# A minibinder against phosphoglycolate phosphatase

The target was phosphoglycolate phosphatase from an unclassified member of candidate division NC10, possibly a single domain of it.

Target sequence: MIISVRRSGGSRHIDLLIFDLDGTLADTRADLTAAVNHTLEKLALPPLSMEQVCRYVGDGLETLLSRALGLQHGDLVDNAVRLFRDYYGLHLLDRTRLYPGVRETLEHFRGKRKAIVTNKPLAFSERILAGLEIESHFEVILGGDSTVQRKPHPEPALKVLTLTGVDPRLAAMVGDSPADIEMARQAGLYSVGVTYGLRSAEEVRAAGPDLLLESLPELRHHLR

Starting binder: MRYVRVFAKKFTAEEVRLTNRGWELFDRFIADDTPETRRELAEAIGRMPDPDIRELLRRVLAAR

Backbone model:
Amino acid sequence: MIISVRRSGGSRHIDLLIFDLDGTLADTRADLTAAVNHTLEKLALPPLSMEQVCRYVGDGLETLLSRALGLQHGDLVDNAVRLFRDYYGLHLLDRTRLYPGVRETLEHFRGKRKAIVTNKPLAFSERILAGLEIESHFEVILGGDSTVQRKPHPEPALKVLTLTGVDPRLAAMVGDSPADIEMARQAGLYSVGVTYGLRSAEEVRAAGPDLLLESLPELRHHLR
Amino acid sequence: MRYVRVFAKKFTAEEVRLTNRGWELFDRFIADDTPETRRELAEAIGRMPDPDIRELLRRVLAAR
């Protein structure tokens, strides 16, 4: 297990930026909520609010649906996953857009290497990145089904580091959920939490990131 | 332009077991670096399905 030491002060030298997708680069809340509620309707269960669904995102598709179903309906998870995938696969770009300033921030850092590590299935992630026309920024894209272990386990981050050859001390993880921050800690990466995403600012802060941002463009003032 | 294609996969129960065993032995090795923990880890690494993870863990083992 690699443990990084927290540092304060000026700008940090980073060669590789690793991003989460949902709630970090792309605002997927509306399309995720529609797919969850379609799934719940097909299972004769009441819908959830967008706020409720947002709290469940970031720990993988099965976990999202397990939380949405609740403890008394855990045996429906496999059916829910199948229903969700069918619907979401047709609708994932209906309302999904980049957060403000994301495109400009990726362009600002065009000289840095970039990767995606998401617990979202790879096929959906690739389609969103292509549809939002940002896929070309990322030399490695890992979905929730790209590795045996998912965030918060360090395996996905360590795989990216191996594929890129970048020293973990020169890499940063940028994400909007506790899973991103914990993966970064375990892999020895600098951790950047964002507060504007799907998880609450309080949850992200409590996870203890090295840097906390209210918008992605703020990152430009902290990295060299 | 650098681009590394990584494929999605439905891992078998055996692949999951071997991966989890490798990580368990890696954690033991990091906690207590002995000839026994090195040997156990080296053997487990060879059974892990992901070549990039095997490469990583072998490099860490060799560097210590």

Every structure and binding outcome here was predicted by computation, and none was measured.

## Round 1: histidine in place of Val4, glycine in place of Ala8

The binder's Val4 lay against target Val140 and Leu163 and shared a backbone hydrogen bond with Glu139. Its Ala8 touched target Leu122 and Asp145. With both swaps, predicted affinity rose over the starting design, and this variant became the current lead.

His4 kept valine's contacts, leaned on Glu139 and added a hydrogen bond to the backbone of target Leu163, while Gly8 only grazed the surface. Binder Arg2 also lost an unfavorable approach to target Arg113. Histidine's ability to both pack and hydrogen-bond may have helped, though neither swap was tested alone.

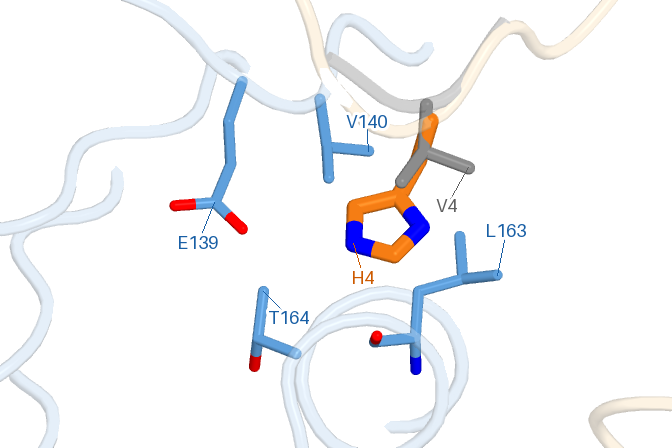
Histidine (orange) in place of Val4 (gray), with target Glu139, Val140, Leu163 and Thr164 (blue). Dashes in these pictures mark polar contacts in a single prediction; the text counts only contacts that most of the models share.

## Round 2: arginine in place of Tyr3, glutamine in place of Phe7

Binder Tyr3 rested on target Glu139 and hydrogen-bonded to its backbone, while binder Phe7 only brushed target Leu122, Asp145 and Ser146. The pair of swaps was predicted to benefit binding and was carried forward.

Arg3 and Gln7 kept the same contacts, and Arg3 came near the like-charged target Arg113. Nothing in this explained the gain.

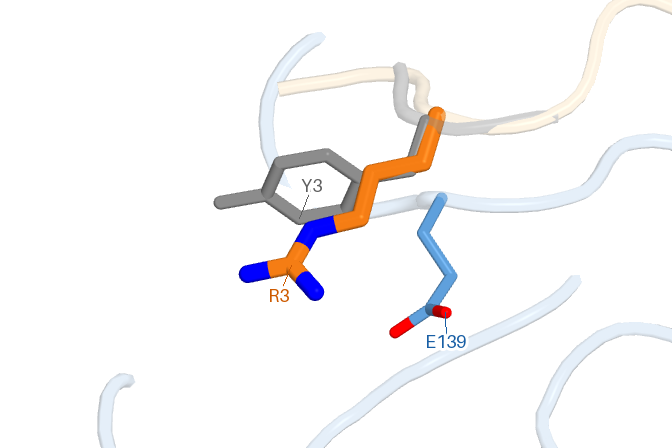
Arginine in place of Tyr3, beside target Glu139.

## Round 3: tyrosine in place of Leu56

Leu56, in the binder's third helix, sat against target Leu158. The tyrosine variant was expected to bind more avidly than the current lead, and replaced it.

Tyr56 met the same leucine. Binder Asp50 and Asp52 now pressed against target Lys159, while binder Arg5 lost a salt bridge to target Glu126. The binder may have settled a little differently, but the contacts gave no clear cause.

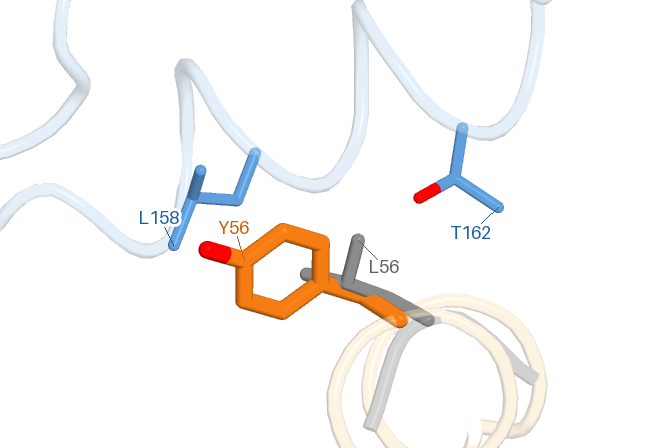
Tyrosine in place of Leu56, with target Leu158 and Thr162.

## Round 4: isoleucine in place of Val6, leucine in place of Phe11

Binder Val6 nestled against target Leu142 and Lys159, and binder Phe11 covered the target's Ser146, Thr147 and Val148 loop. The modelled effect on target engagement was a large reduction, so the current lead stayed.

Ile6 additionally reached target Leu163, but Leu11 held only Val148. The backbone hydrogen bond from binder Lys9 to target Asp145 vanished, as did the packing of binder Val16 on target Val148 and binder Asp50 on target Lys159. Losing the broad ring may have loosened the loop contact, or the larger Ile6 may have crowded its site.

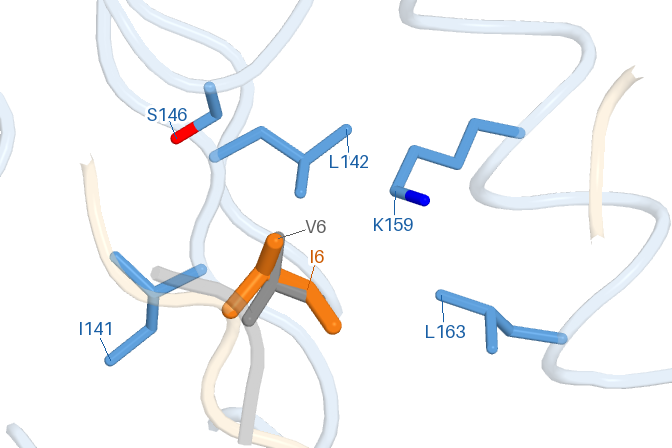
Isoleucine in place of Val6, with target Ile141, Leu142, Ser146, Lys159 and Leu163.

## Round 5: alanine in place of Glu55

Binder Glu55 leaned on target Thr162. Predicted binding after the swap was essentially unchanged, and it was not kept.

Ala55 scarcely reached the threonine, suggesting that this contact contributed little.

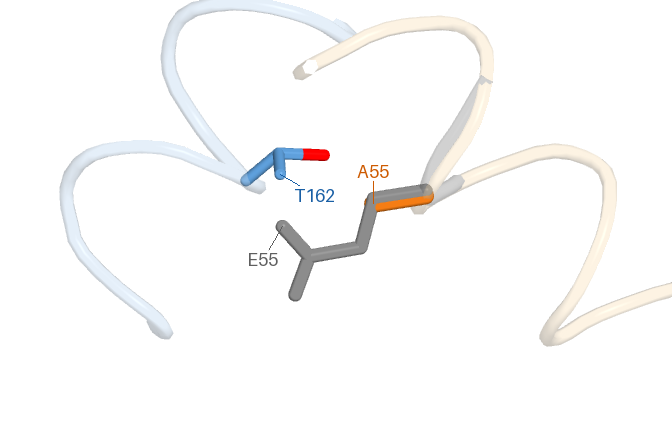
Alanine in place of Glu55, beside target Thr162.

## Round 6: proline in place of Gly8, arginine in place of Ala13

Binder Gly8 skimmed target Leu122, Asp145 and Ser146, and binder Ala13 had no lasting contact. Per the model, binding moved downward from the current lead, and both swaps were dropped.

Pro8 settled against target Leu122, while Arg13 found no partner. Proline restricts the backbone, which may have suited this binder loop poorly, although the arginine could not be excluded as a cause.

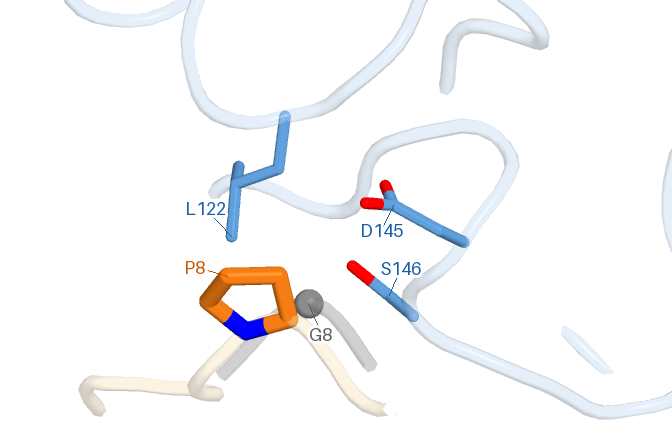
Proline in place of Gly8, with target Leu122, Asp145 and Ser146.

## Round 7: arginine in place of Lys9

Binder Lys9 made a backbone-to-backbone hydrogen bond with target Asp145. For the arginine variant, computed affinity stayed level, and the current lead was retained.

Arg9 made the same bond. Because it ran through the main chain, exchanging one long, positive side chain for another probably mattered little.

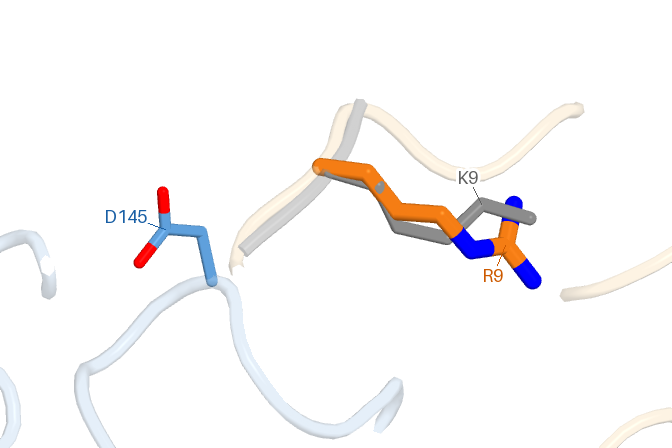
Arginine in place of Lys9, beside target Asp145.

## Round 8: tyrosine in place of Lys9, tyrosine in place of Asp50

Binder Lys9 supplied the backbone bond to target Asp145. Binder Asp50 packed against target Lys159 and formed a salt bridge with it, despite the nearby negative charge of target Glu155. The swaps were predicted to be very harmful to binding and were discarded.

The complex could not be modelled reliably, so no new contacts could be read. Removing the charge that paired with Lys159 was a plausible cause, though Tyr9 may have contributed.

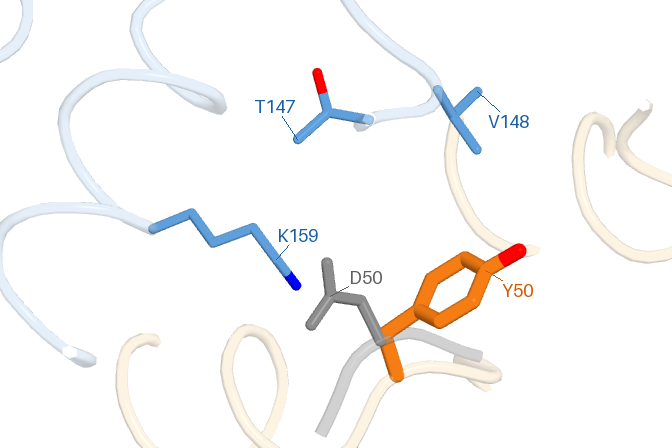
Tyrosine in place of Asp50, with target Thr147, Val148 and Lys159.

## Round 9: serine in place of Glu15, serine in place of Asp50

Binder Glu15 hardly touched target Val148, whereas binder Asp50 held its salt bridge to target Lys159. This variant was expected to bind far less avidly than the current lead and was set aside.

Again there was no trustworthy placement of the binder. A bulky and a small neutral replacement for Asp50 had now fared alike, pointing to a need for its negative charge, although each came with another swap.

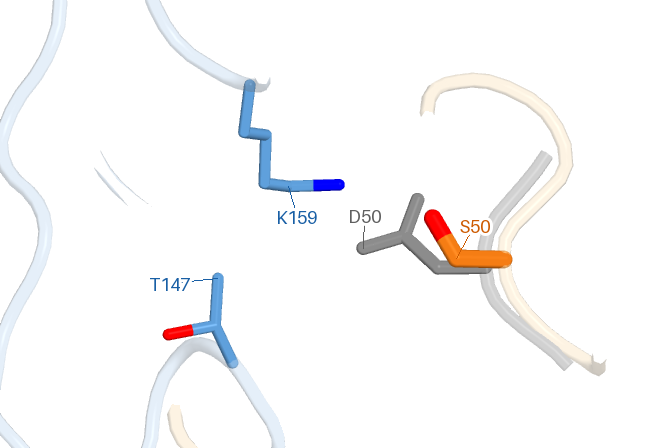
Serine in place of Asp50, with target Thr147 and Lys159.

## Round 10: tyrosine in place of Phe11, leucine in place of Ile53

Binder Phe11 lay across target Ser146, Thr147 and Val148, and binder Ile53 rested on target Glu155 and Lys159. Modelled target engagement was reduced relative to the current lead, which stood.

Tyr11 kept its packing and added hydrogen bonds to the backbone of target Ser146 and Thr147. Leu53 kept both partners, but binder Asp50 no longer packed on target Lys159. Leucine's different branching may have disturbed that spot, or the new bonds may not have repaid the cost of stripping water from tyrosine's hydroxyl.

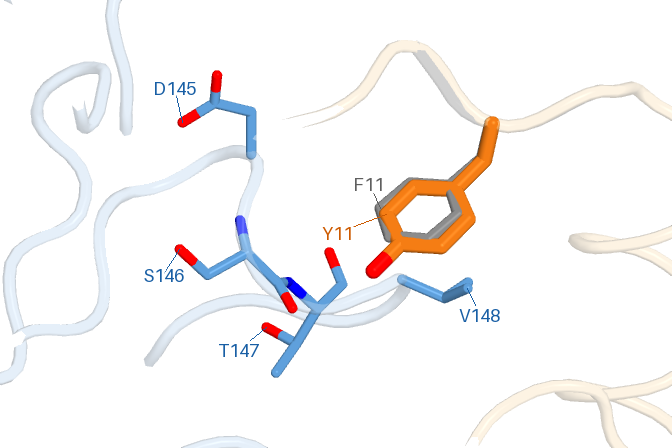
Tyrosine in place of Phe11, with target Asp145, Ser146, Thr147 and Val148.

## Round 11: aspartate in place of Glu15, valine in place of Ile53

Binder Glu15 was marginally in touch with target Val148, while binder Ile53 spanned target Glu155 and Lys159. Predicted binding after these swaps was sharply reduced, and neither was adopted.

Asp15 remained peripheral, but Val53, one carbon shorter than isoleucine, reached only Glu155. Lost cover over the hydrocarbon stem of target Lys159 seemed the likelier cause.

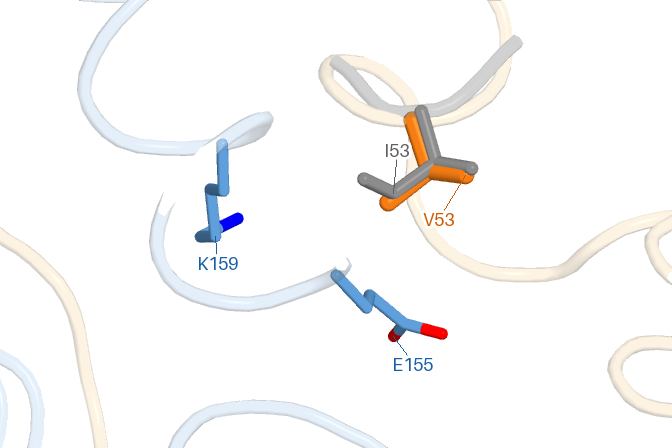
Valine in place of Ile53, with target Glu155 and Lys159.

## Round 12: methionine in place of Arg2, alanine in place of Tyr56

Binder Arg2 by now only brushed target Glu139, and binder Tyr56 lay on target Leu158. Per the model, binding moved neither up nor down appreciably, so the current lead remained.

Met2 was equally peripheral, and Ala56 just grazed target Leu158 and Thr162. Binder Asp52 gained a backbone hydrogen bond to target Thr162, while binder Asp50 stopped packing on target Lys159. The tyrosine ring therefore looked dispensable, unless the other changes compensated.

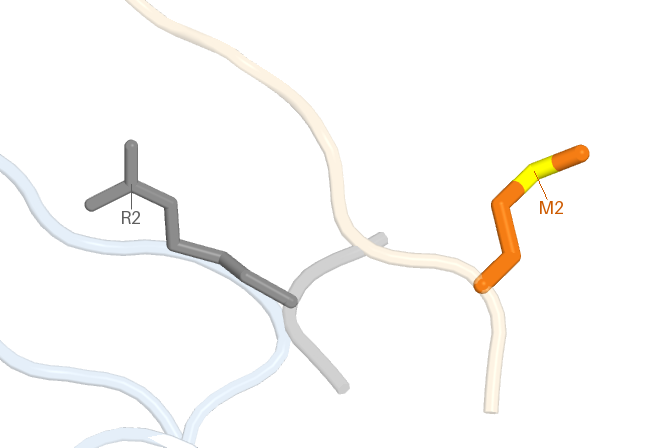
Methionine in place of Arg2, with the old binder laid onto the new pose and no target residue near enough to draw.

## Round 13: isoleucine in place of Val6, glutamine in place of Ile53

Binder Val6 touched target Leu142 and Lys159, and binder Ile53 touched target Glu155 and the same lysine. For this variant, computed affinity fell steeply, and the swaps were not carried forward.

Ile6 again extended to target Leu163, and binder Arg5 regained its salt bridge to target Glu126. However, both Gln53 and Asp50 of the binder lost their packing on target Lys159. A polar side chain probably covered the lysine's stem poorly, but Ile6 had now accompanied both this drop and that of round 4 and was also suspect.

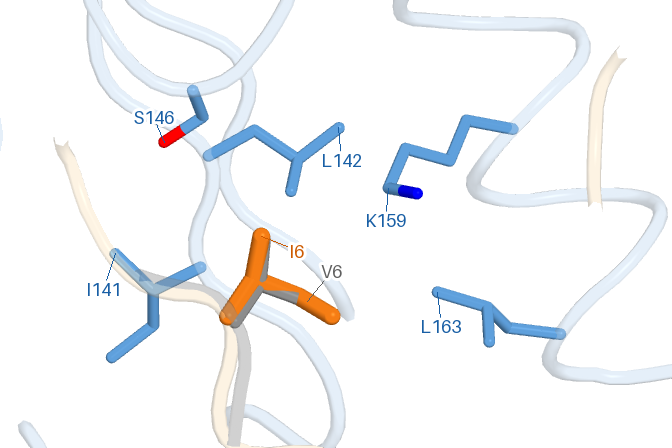
Isoleucine in place of Val6, with target Ile141, Leu142, Ser146, Lys159 and Leu163.

## Round 14: threonine in place of Arg2, aspartate in place of Glu55

Binder Arg2 skimmed target Glu139, and binder Glu55 rested on target Thr162. The swaps were inconsequential for predicted binding and were left out.

Thr2 and Asp55 made only glancing contact with those residues, consistent with both positions sitting at a tolerant edge of the interface.

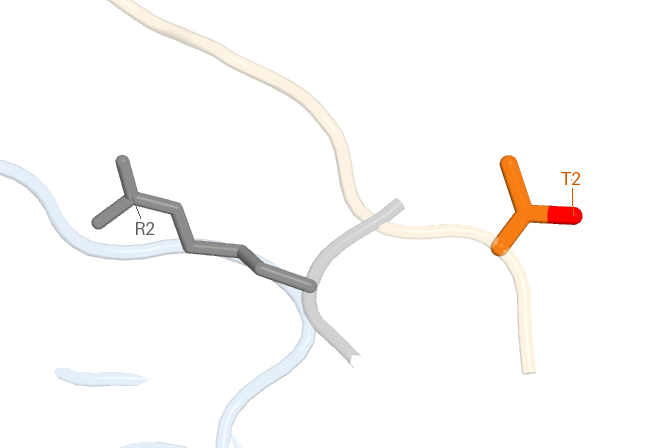
Threonine in place of Arg2, with the old binder overlaid on the new pose and no target residue within drawing range.

## Round 15: tyrosine in place of Met1

Binder Met1 had no persistent contact with the target. The tyrosine variant was expected to bind about as avidly as the current lead, which was kept.

Tyr1 brushed target Ser136, His137, Phe138 and Glu139, probably too lightly to matter.

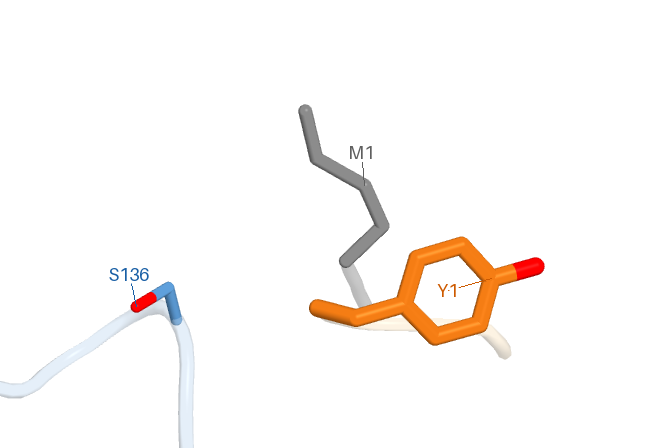
Tyrosine in place of Met1, near target Ser136.

## The final design

The best design was the one from round 3, carrying Arg3, His4, Gln7, Gly8 and Tyr56. It was predicted to bind far better than the start, with a confidently modelled interface.

Final binder: MRRHRVQGKKFTAEEVRLTNRGWELFDRFIADDTPETRRELAEAIGRMPDPDIREYLRRVLAAR

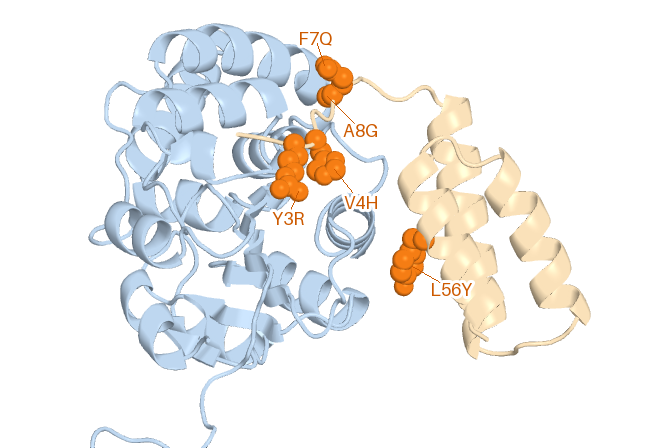
The whole final complex, with the target pale blue, the binder pale orange and side chains that differ from the start as orange spheres.

## What this target wants from a binder

The predictions favored a close fit around target Lys159: negative charge from binder Asp50 and Asp52, and hydrophobic cover from Ile53 and Val6. Every variant that removed Asp50, replaced Ile53 or enlarged Val6 fared worse, always alongside a second swap.

Along the target's Glu139 to Val148 stretch, they favored backbone hydrogen bonds from binder positions 4 and 9, a histidine at 4 that also reached target Leu163, glycine over proline at 8, and phenylalanine over leucine or tyrosine at 11. These preferences also came from paired swaps. Binder Val16 and Thr19 on target Val148, Asn20 on target Gln149, and Trp23 on target His153, Glu155 and Leu158 completed the interface but were never varied.

Binder positions 1, 2 and 55 looked tolerant, and position 9 accepted arginine. Tyrosine beat leucine at 56, though its ring did not appear essential. The predictions argued against disturbing the Lys159 cluster, and extra contacts elsewhere did not rescue the variants that did so.